# A minibinder against a Nostoc STK_08120 family protein

Our starting design was a 72-residue minibinder that laid a long loop and parts of two strands against the strands and loops of its target, an STK_08120 family protein from Nostoc.

The starting design: MKKYYLKAEYQPAPTDDLPDDDKVVALTLYDEDGNVVAPELGFKGDPVEIVPGYTVDLSELEDGDIIEVEID

The target: MDFRNFYIPTVMAGVAILTSTNQALAIGIGQYSGYQNNIQGTVYYGTLNIQNTYNCSEGTCFKGTITFPSAGFSDLVVGYLSGNKFTMRRYVGNGVNYVQTFNGLTTATSVNGSWFTDSEPNNKGSFSLQQ

Co-folded model of the target and the binder:
Amino acid sequence: MDFRNFYIPTVMAGVAILTSTNQALAIGIGQYSGYQNNIQGTVYYGTLNIQNTYNCSEGTCFKGTITFPSAGFSDLVVGYLSGNKFTMRRYVGNGVNYVQTFNGLTTATSVNGSWFTDSEPNNKGSFSLQQ
Amino acid sequence: MKKYYLKAEYQPAPTDDLPDDDKVVALTLYDEDGNVVAPELGFKGDPVEIVPGYTVDLSELEDGDIIEVEID
């Protein structure tokens, strides 16, 4: 009884999205909702708030904050979108050089990828953000 | 008024093309004896409140700079 082998028509929609992966999310001022989890399965739901964007050599650079209400904190972020490649640094708490790096790929409406702590690369997980 | 020392440390950026105002700066406040009083983070282009009631302008601070500040 492996229901995962039962045909899921939405997979075909996902394949169609892959064939249209040349469409990239436009990063703009505003809020993006999503989550960040770790490999132990803990999930933190939150919001990326982009405060400003500008053209840079990578493509579109941005700054802002990422907030996780259940954890009660908000951290500074800086990143960029280069085509469909999303890169962001989250500066965690008040720690010097305590940085998480996020790398992801965009669809038309979302970013999905992985993160790791620069100084502790085994402290890692996945993330997703949506318009 | 008491004298403190404020150290600025630039944090790693995701790209070399980051405008100066968007650089992330870690600020460490030391008392006269060299003890850490407060750590803070901010964008270089934004004023930072390092302790309640005291805001610092980071625009002229370079990486590794230490400045003397007076705080009540």

The binder's loop, from Gln11 to Asp22, ran past target Tyr91, Arg89, Tyr80 and Ser57 to Tyr54 and Lys63. From the binder's strands, Val24 and Leu41 leaned on target Tyr91, while Phe43 covered target Lys63, Leu76 and Val78.

Every structure and outcome here came from prediction, with no affinity measured. We compared each design with the baseline, the best one up to that point.

## 1. Pro12 to Asn, Ala13 to Tyr

We began in the loop, where the backbones of Pro12 and Ala13 hydrogen-bonded to target Tyr91 and Arg89, respectively. With asparagine and tyrosine there, the design was predicted to bind far worse. No reliable complex emerged. A looser loop or a bulky ring may have been responsible.

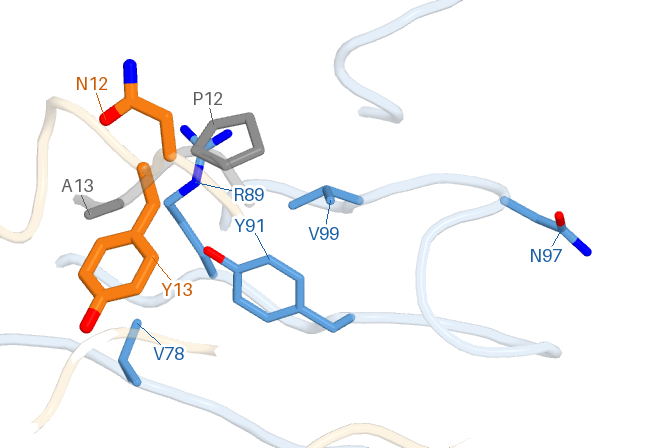
Pro12 to Asn and Ala13 to Tyr near target Arg89 and Tyr91, with old side chains gray, new ones orange and target residues blue. Dashes in these pictures mark polar contacts in a single prediction; the discussion ignores those that don't recur across predictions.

## 2. Phe43 to Leu

Phe43 rested against target Lys63, Leu76 and Val78. Changing it to leucine made predicted binding far worse, and the binder could not be placed with confidence. Both side chains are hydrophobic, so the ring's size and flat shape probably mattered.

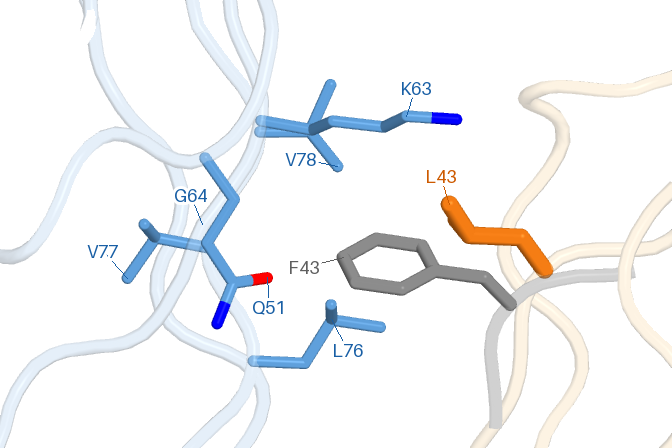
Phe43 to Leu beside target Lys63, Leu76 and Val78.

## 3. Leu18 to Asp, Phe43 to His

Leu18 shared target Val78 with Phe43. A design carrying aspartate and histidine at these positions was predicted to bind far worse. It had no dependable placement, perhaps because polar groups are costly to bury against valine and leucine.

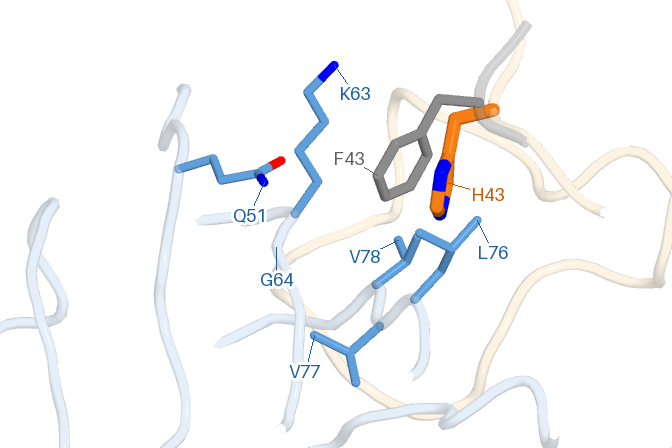
Phe43 to His, overlaid on the baseline pose, near target Lys63, Leu76 and Val78.

## 4. Asp22 to Asn, Phe43 to His

Here the same histidine accompanied an edit to Asp22, which hydrogen-bonded to target Tyr54 and formed a salt bridge with target Lys63. The prediction was for far worse binding.

Asn22 still touched both partners but made neither bond. His43 gained a hydrogen bond to the backbone of target Val77 and lost Val78. Either edit could have caused the drop.

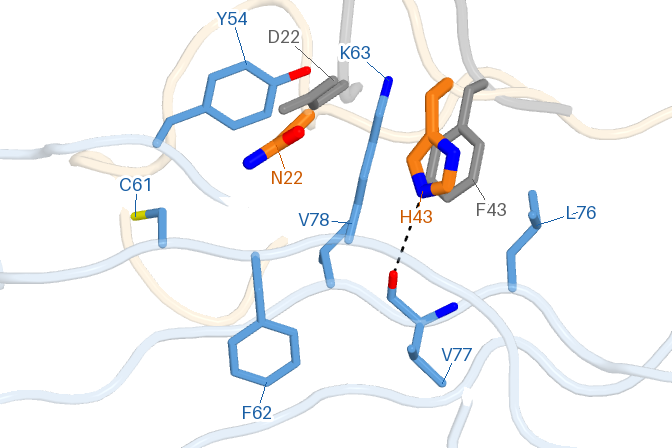
Asp22 to Asn and Phe43 to His among target Tyr54, Lys63, Val77 and Val78.

## 5. Glu9 to Tyr, Pro19 to Lys, Glu40 to Lys

Pro19 sat against target Tyr54, while Glu9 and Glu40 only grazed target Val96 and Asn94. This design was predicted to bind better, and all three edits entered the baseline.

Lys19 kept the Tyr54 contact and added a backbone hydrogen bond to it, plausibly because lysine has the backbone NH that proline lacks. Tyr9 and Lys40 made no lasting contact, although we cannot assign the gain to any one edit.

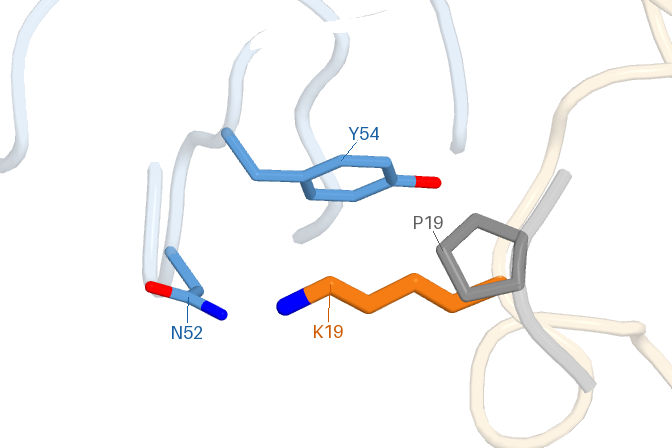
Pro19 to Lys beside target Asn52 and Tyr54.

## 6. Asp17 to Leu, Asp22 to Glu

Asp17 lay against target Cys56 and Ser57, hydrogen-bonding to the serine, and Asp22 paired with target Lys63. Predicted binding became far worse with leucine and glutamate.

Glu22 kept the salt bridge and even added a hydrogen bond to target Asn52, but Leu17 merely brushed the surface. The lost bonds to Ser57 seem the likelier cause.

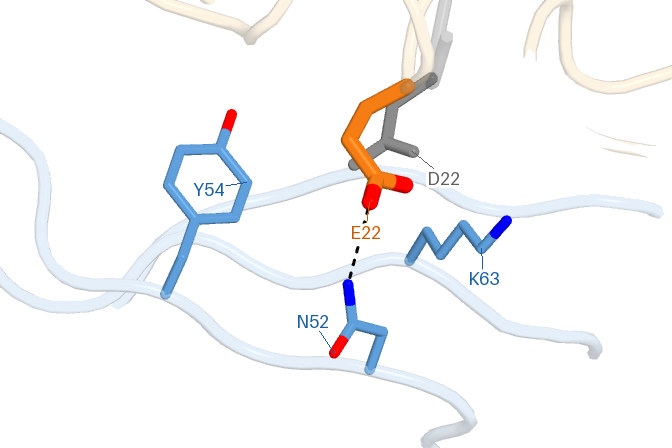
Asp22 to Glu near target Asn52, Tyr54 and Lys63.

## 7. Leu41 to Asn, Phe43 to Ile

Back on the strand, Leu41 touched target Tyr91, and Phe43 spanned target Lys63, Leu76 and Val78. Editing both gave a design predicted to bind far worse.

Asn41 hydrogen-bonded to the backbone of Tyr91, but Ile43 reached only Leu76. Binder residues 18, 19 and 22 also lost contacts, suggesting that the disturbance spread to the loop.

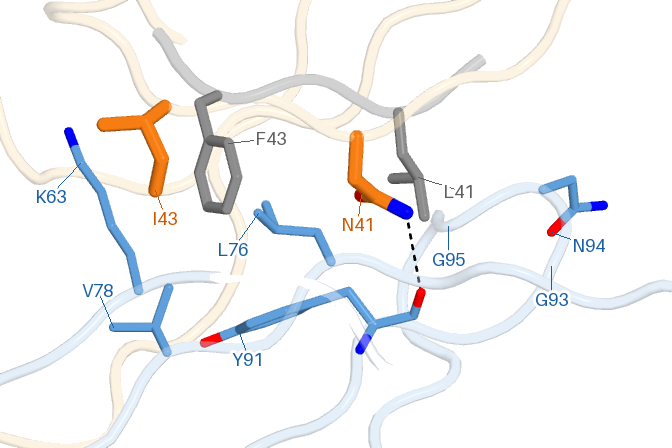
Leu41 to Asn and Phe43 to Ile near target Lys63, Leu76, Val78 and Tyr91.

## 8. Ala13 to Ser

Ala13 held target Arg89 through a backbone hydrogen bond. With serine, predicted binding was about the same, so the baseline kept alanine. Ser13 only skimmed target Arg89 and Tyr91, but binder Gln11 gained a hydrogen bond to the backbone of target Asn97, which may have compensated.

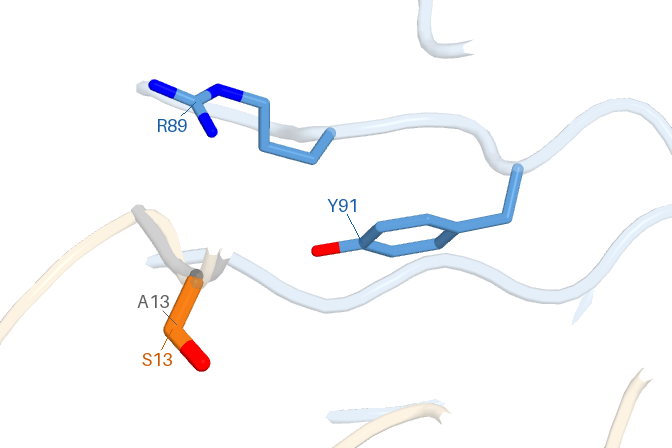
Ala13 to Ser beside target Arg89 and Tyr91.

## 9. Leu41 to Phe, Phe43 to Leu

These edits swapped the leucine on target Tyr91 with the phenylalanine on target Lys63, Leu76 and Val78. The swapped design was predicted to bind far worse.

Phe41 touched target Tyr91, Val92, Gly93 and Asn97, while Leu43 fell short of Val78. Apparently a ring at 41 could not stand in for one at 43.

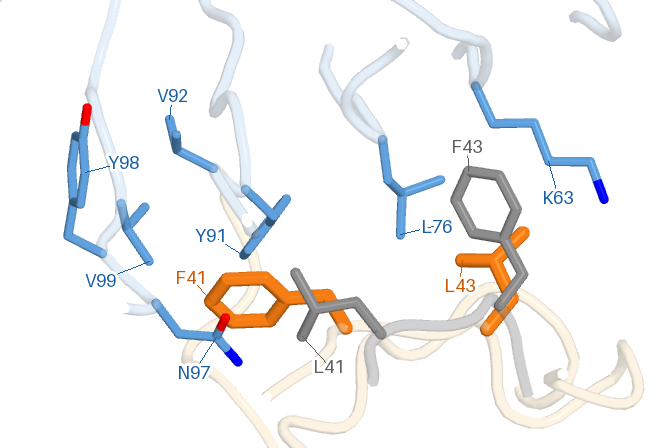
Leu41 to Phe and Phe43 to Leu among target Lys63, Leu76, Tyr91 and Asn97.

## 10. Val24 to Leu

Val24 leaned on target Tyr91. Enlarging it to leucine left predicted binding worse.

Leu24 additionally reached target Leu76 and Val78, while binder Ala13 lost its bond to target Arg89. Design 8 tolerated that loss, so the contacts do not fully explain this result, though crowding is a possibility.

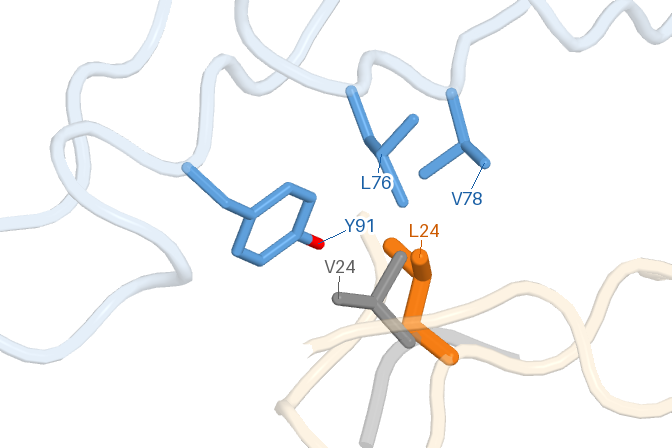
Val24 to Leu near target Leu76, Val78 and Tyr91.

## 11. Phe43 to Asn

Next, asparagine replaced the ring lying on target Lys63, Leu76 and Val78. This design was predicted to bind far worse and yielded no trustworthy complex. A short, polar amide probably could not cover that largely hydrophobic patch.

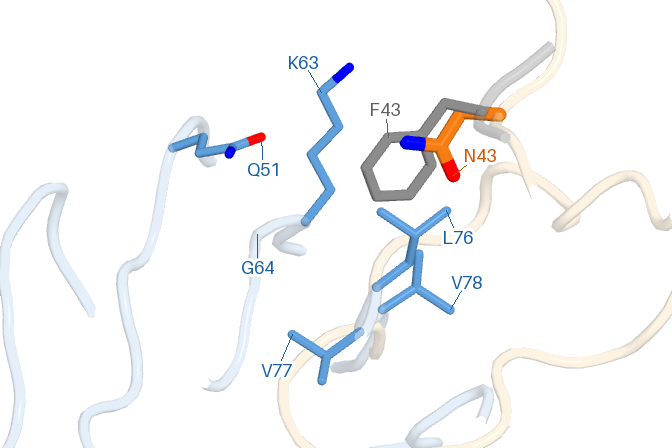
Phe43 to Asn, overlaid on the baseline pose, beside target Lys63, Leu76 and Val78.

## 12. Gly42 to Gln

Gly42 made only glancing contact with target Leu76. With glutamine in its place, the predicted binding was far worse.

Gln42 scarcely reached target Gln51, Thr65 and Leu76. Elsewhere, binder Ala13, Thr15 and Asp46 lost interactions with target Arg89, Glu58 and Lys63, respectively. Adding a side chain may have shifted how the binder sat.

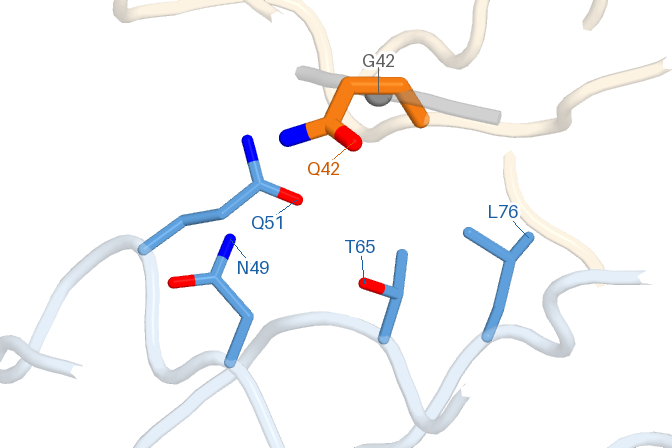
Gly42 to Gln, with the old binder overlaid on the new pose, near target Gln51, Thr65 and Leu76.

## 13. Pro12 to Asp, Asp17 to Tyr, Asp22 to Val

Pro12 contacted target Tyr91 and Val99, Asp17 hydrogen-bonded to target Ser57, and Asp22 paired with target Lys63. Replacing all three was predicted to make binding far worse. No convincing arrangement was found, perhaps because several of the loop's anchors changed at once.

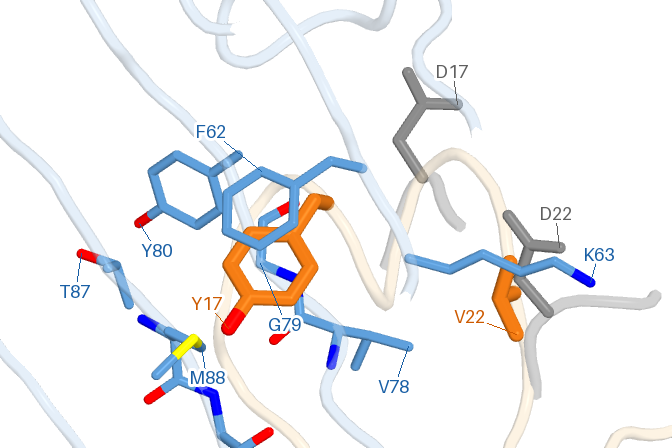
Asp17 to Tyr and Asp22 to Val, overlaid on the baseline pose, with target Lys63, Val78, Tyr80 and Arg89.

## 14. Ala13 to Gln, Asp22 to Lys, Asp46 to Gly

Ala13 bonded to target Arg89, and both aspartates formed salt bridges with target Lys63. The edited design was predicted to bind far worse, and its position on the target was uncertain. Removing both acids and putting a positive charge near Lys63 probably hurt, though Gln13 may have contributed.

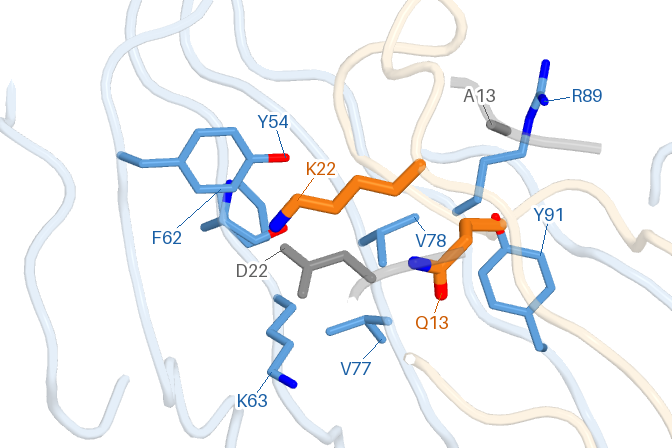
Ala13 to Gln and Asp22 to Lys, overlaid on the baseline pose, near target Tyr54, Lys63 and Arg89.

## 15. Tyr9 to Glu, Leu18 to Ile

Tyr9, which had no consistent partner, returned to glutamate, while Leu18, on target Val78, became isoleucine. Better binding was predicted, and both edits joined the baseline.

Glu9 likewise found no stable contact, but Ile18 touched target Cys61 as well as Val78. Its branching may fit that hydrophobic spot more closely, although the edits were not tested separately.

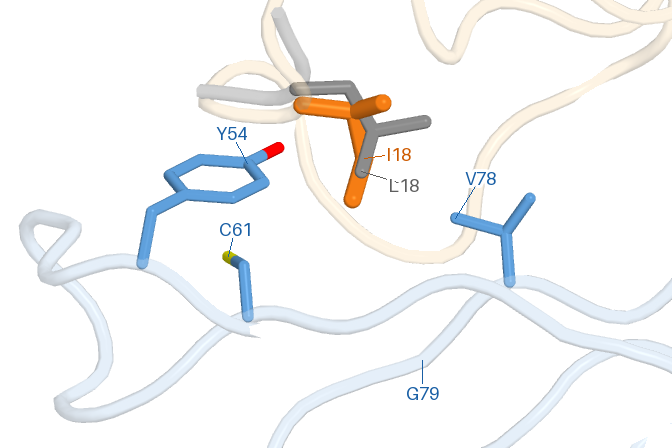
Leu18 to Ile among target Tyr54, Cys61 and Val78.

## 16. Ala13 to Pro

Ala13, with its backbone bond to target Arg89, lay between two binder prolines. With a third proline there, the design was predicted to bind better and became the baseline.

Pro13 kept the bond. Binder Glu9 and Gln11 settled against target Val96, and Gln11 hydrogen-bonded to the backbone of target Asn97. Proline probably stiffened the loop in a shape that suited this surface.

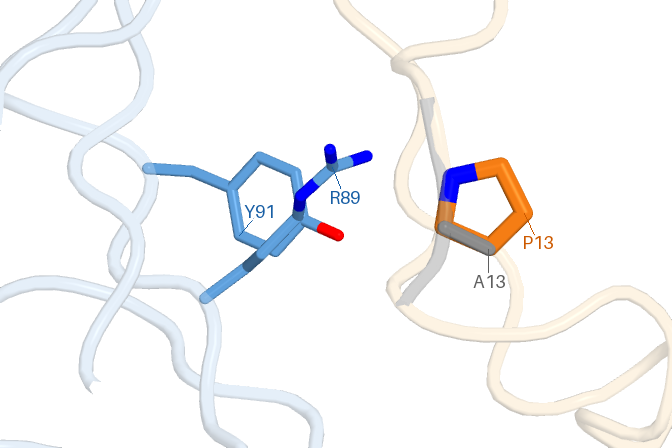
Ala13 to Pro beside target Arg89 and Tyr91.

## What this target wants

Design 16 was the best overall, carrying Ala13 to Pro, Leu18 to Ile, Pro19 to Lys and Glu40 to Lys. It was predicted to bind far better than the start, with a confidently modelled interface.

The final design: MKKYYLKAEYQPPPTDDIKDDDKVVALTLYDEDGNVVAPKLGFKGDPVEIVPGYTVDLSELEDGDIIEVEID

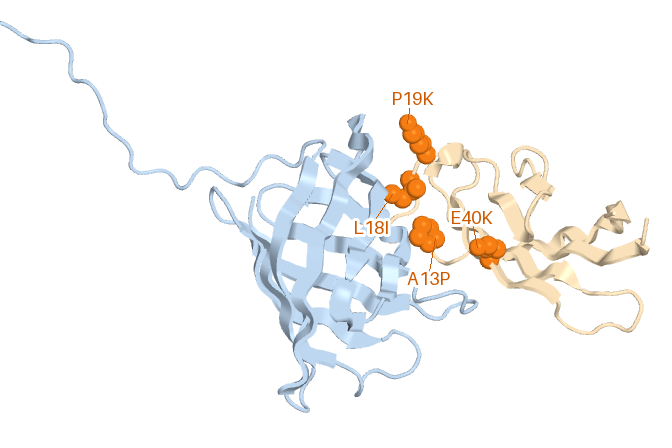
The final complex, with the target pale blue, the binder pale orange and side chains that differ from the start as orange spheres.

So what did the predictions favor? Most clearly, they favored phenylalanine at binder position 43, against target Lys63 and Leu76. In the loop, they preferred prolines at 12 to 14 along target Arg89 and Tyr91. Combined edits gave less direct support for isoleucine at 18 on target Cys61 and Val78, a backbone hydrogen bond from 19 to target Tyr54, and leucine at 41 on target Tyr91. The same held for aspartates at 17, facing target Ser57, and at 22 and 46, facing target Lys63.

The predictions argued against smaller or polar side chains at 43, stripping those acids, and adding bulk at binder Val24 or Gly42, even where the larger side chain reached more of the target.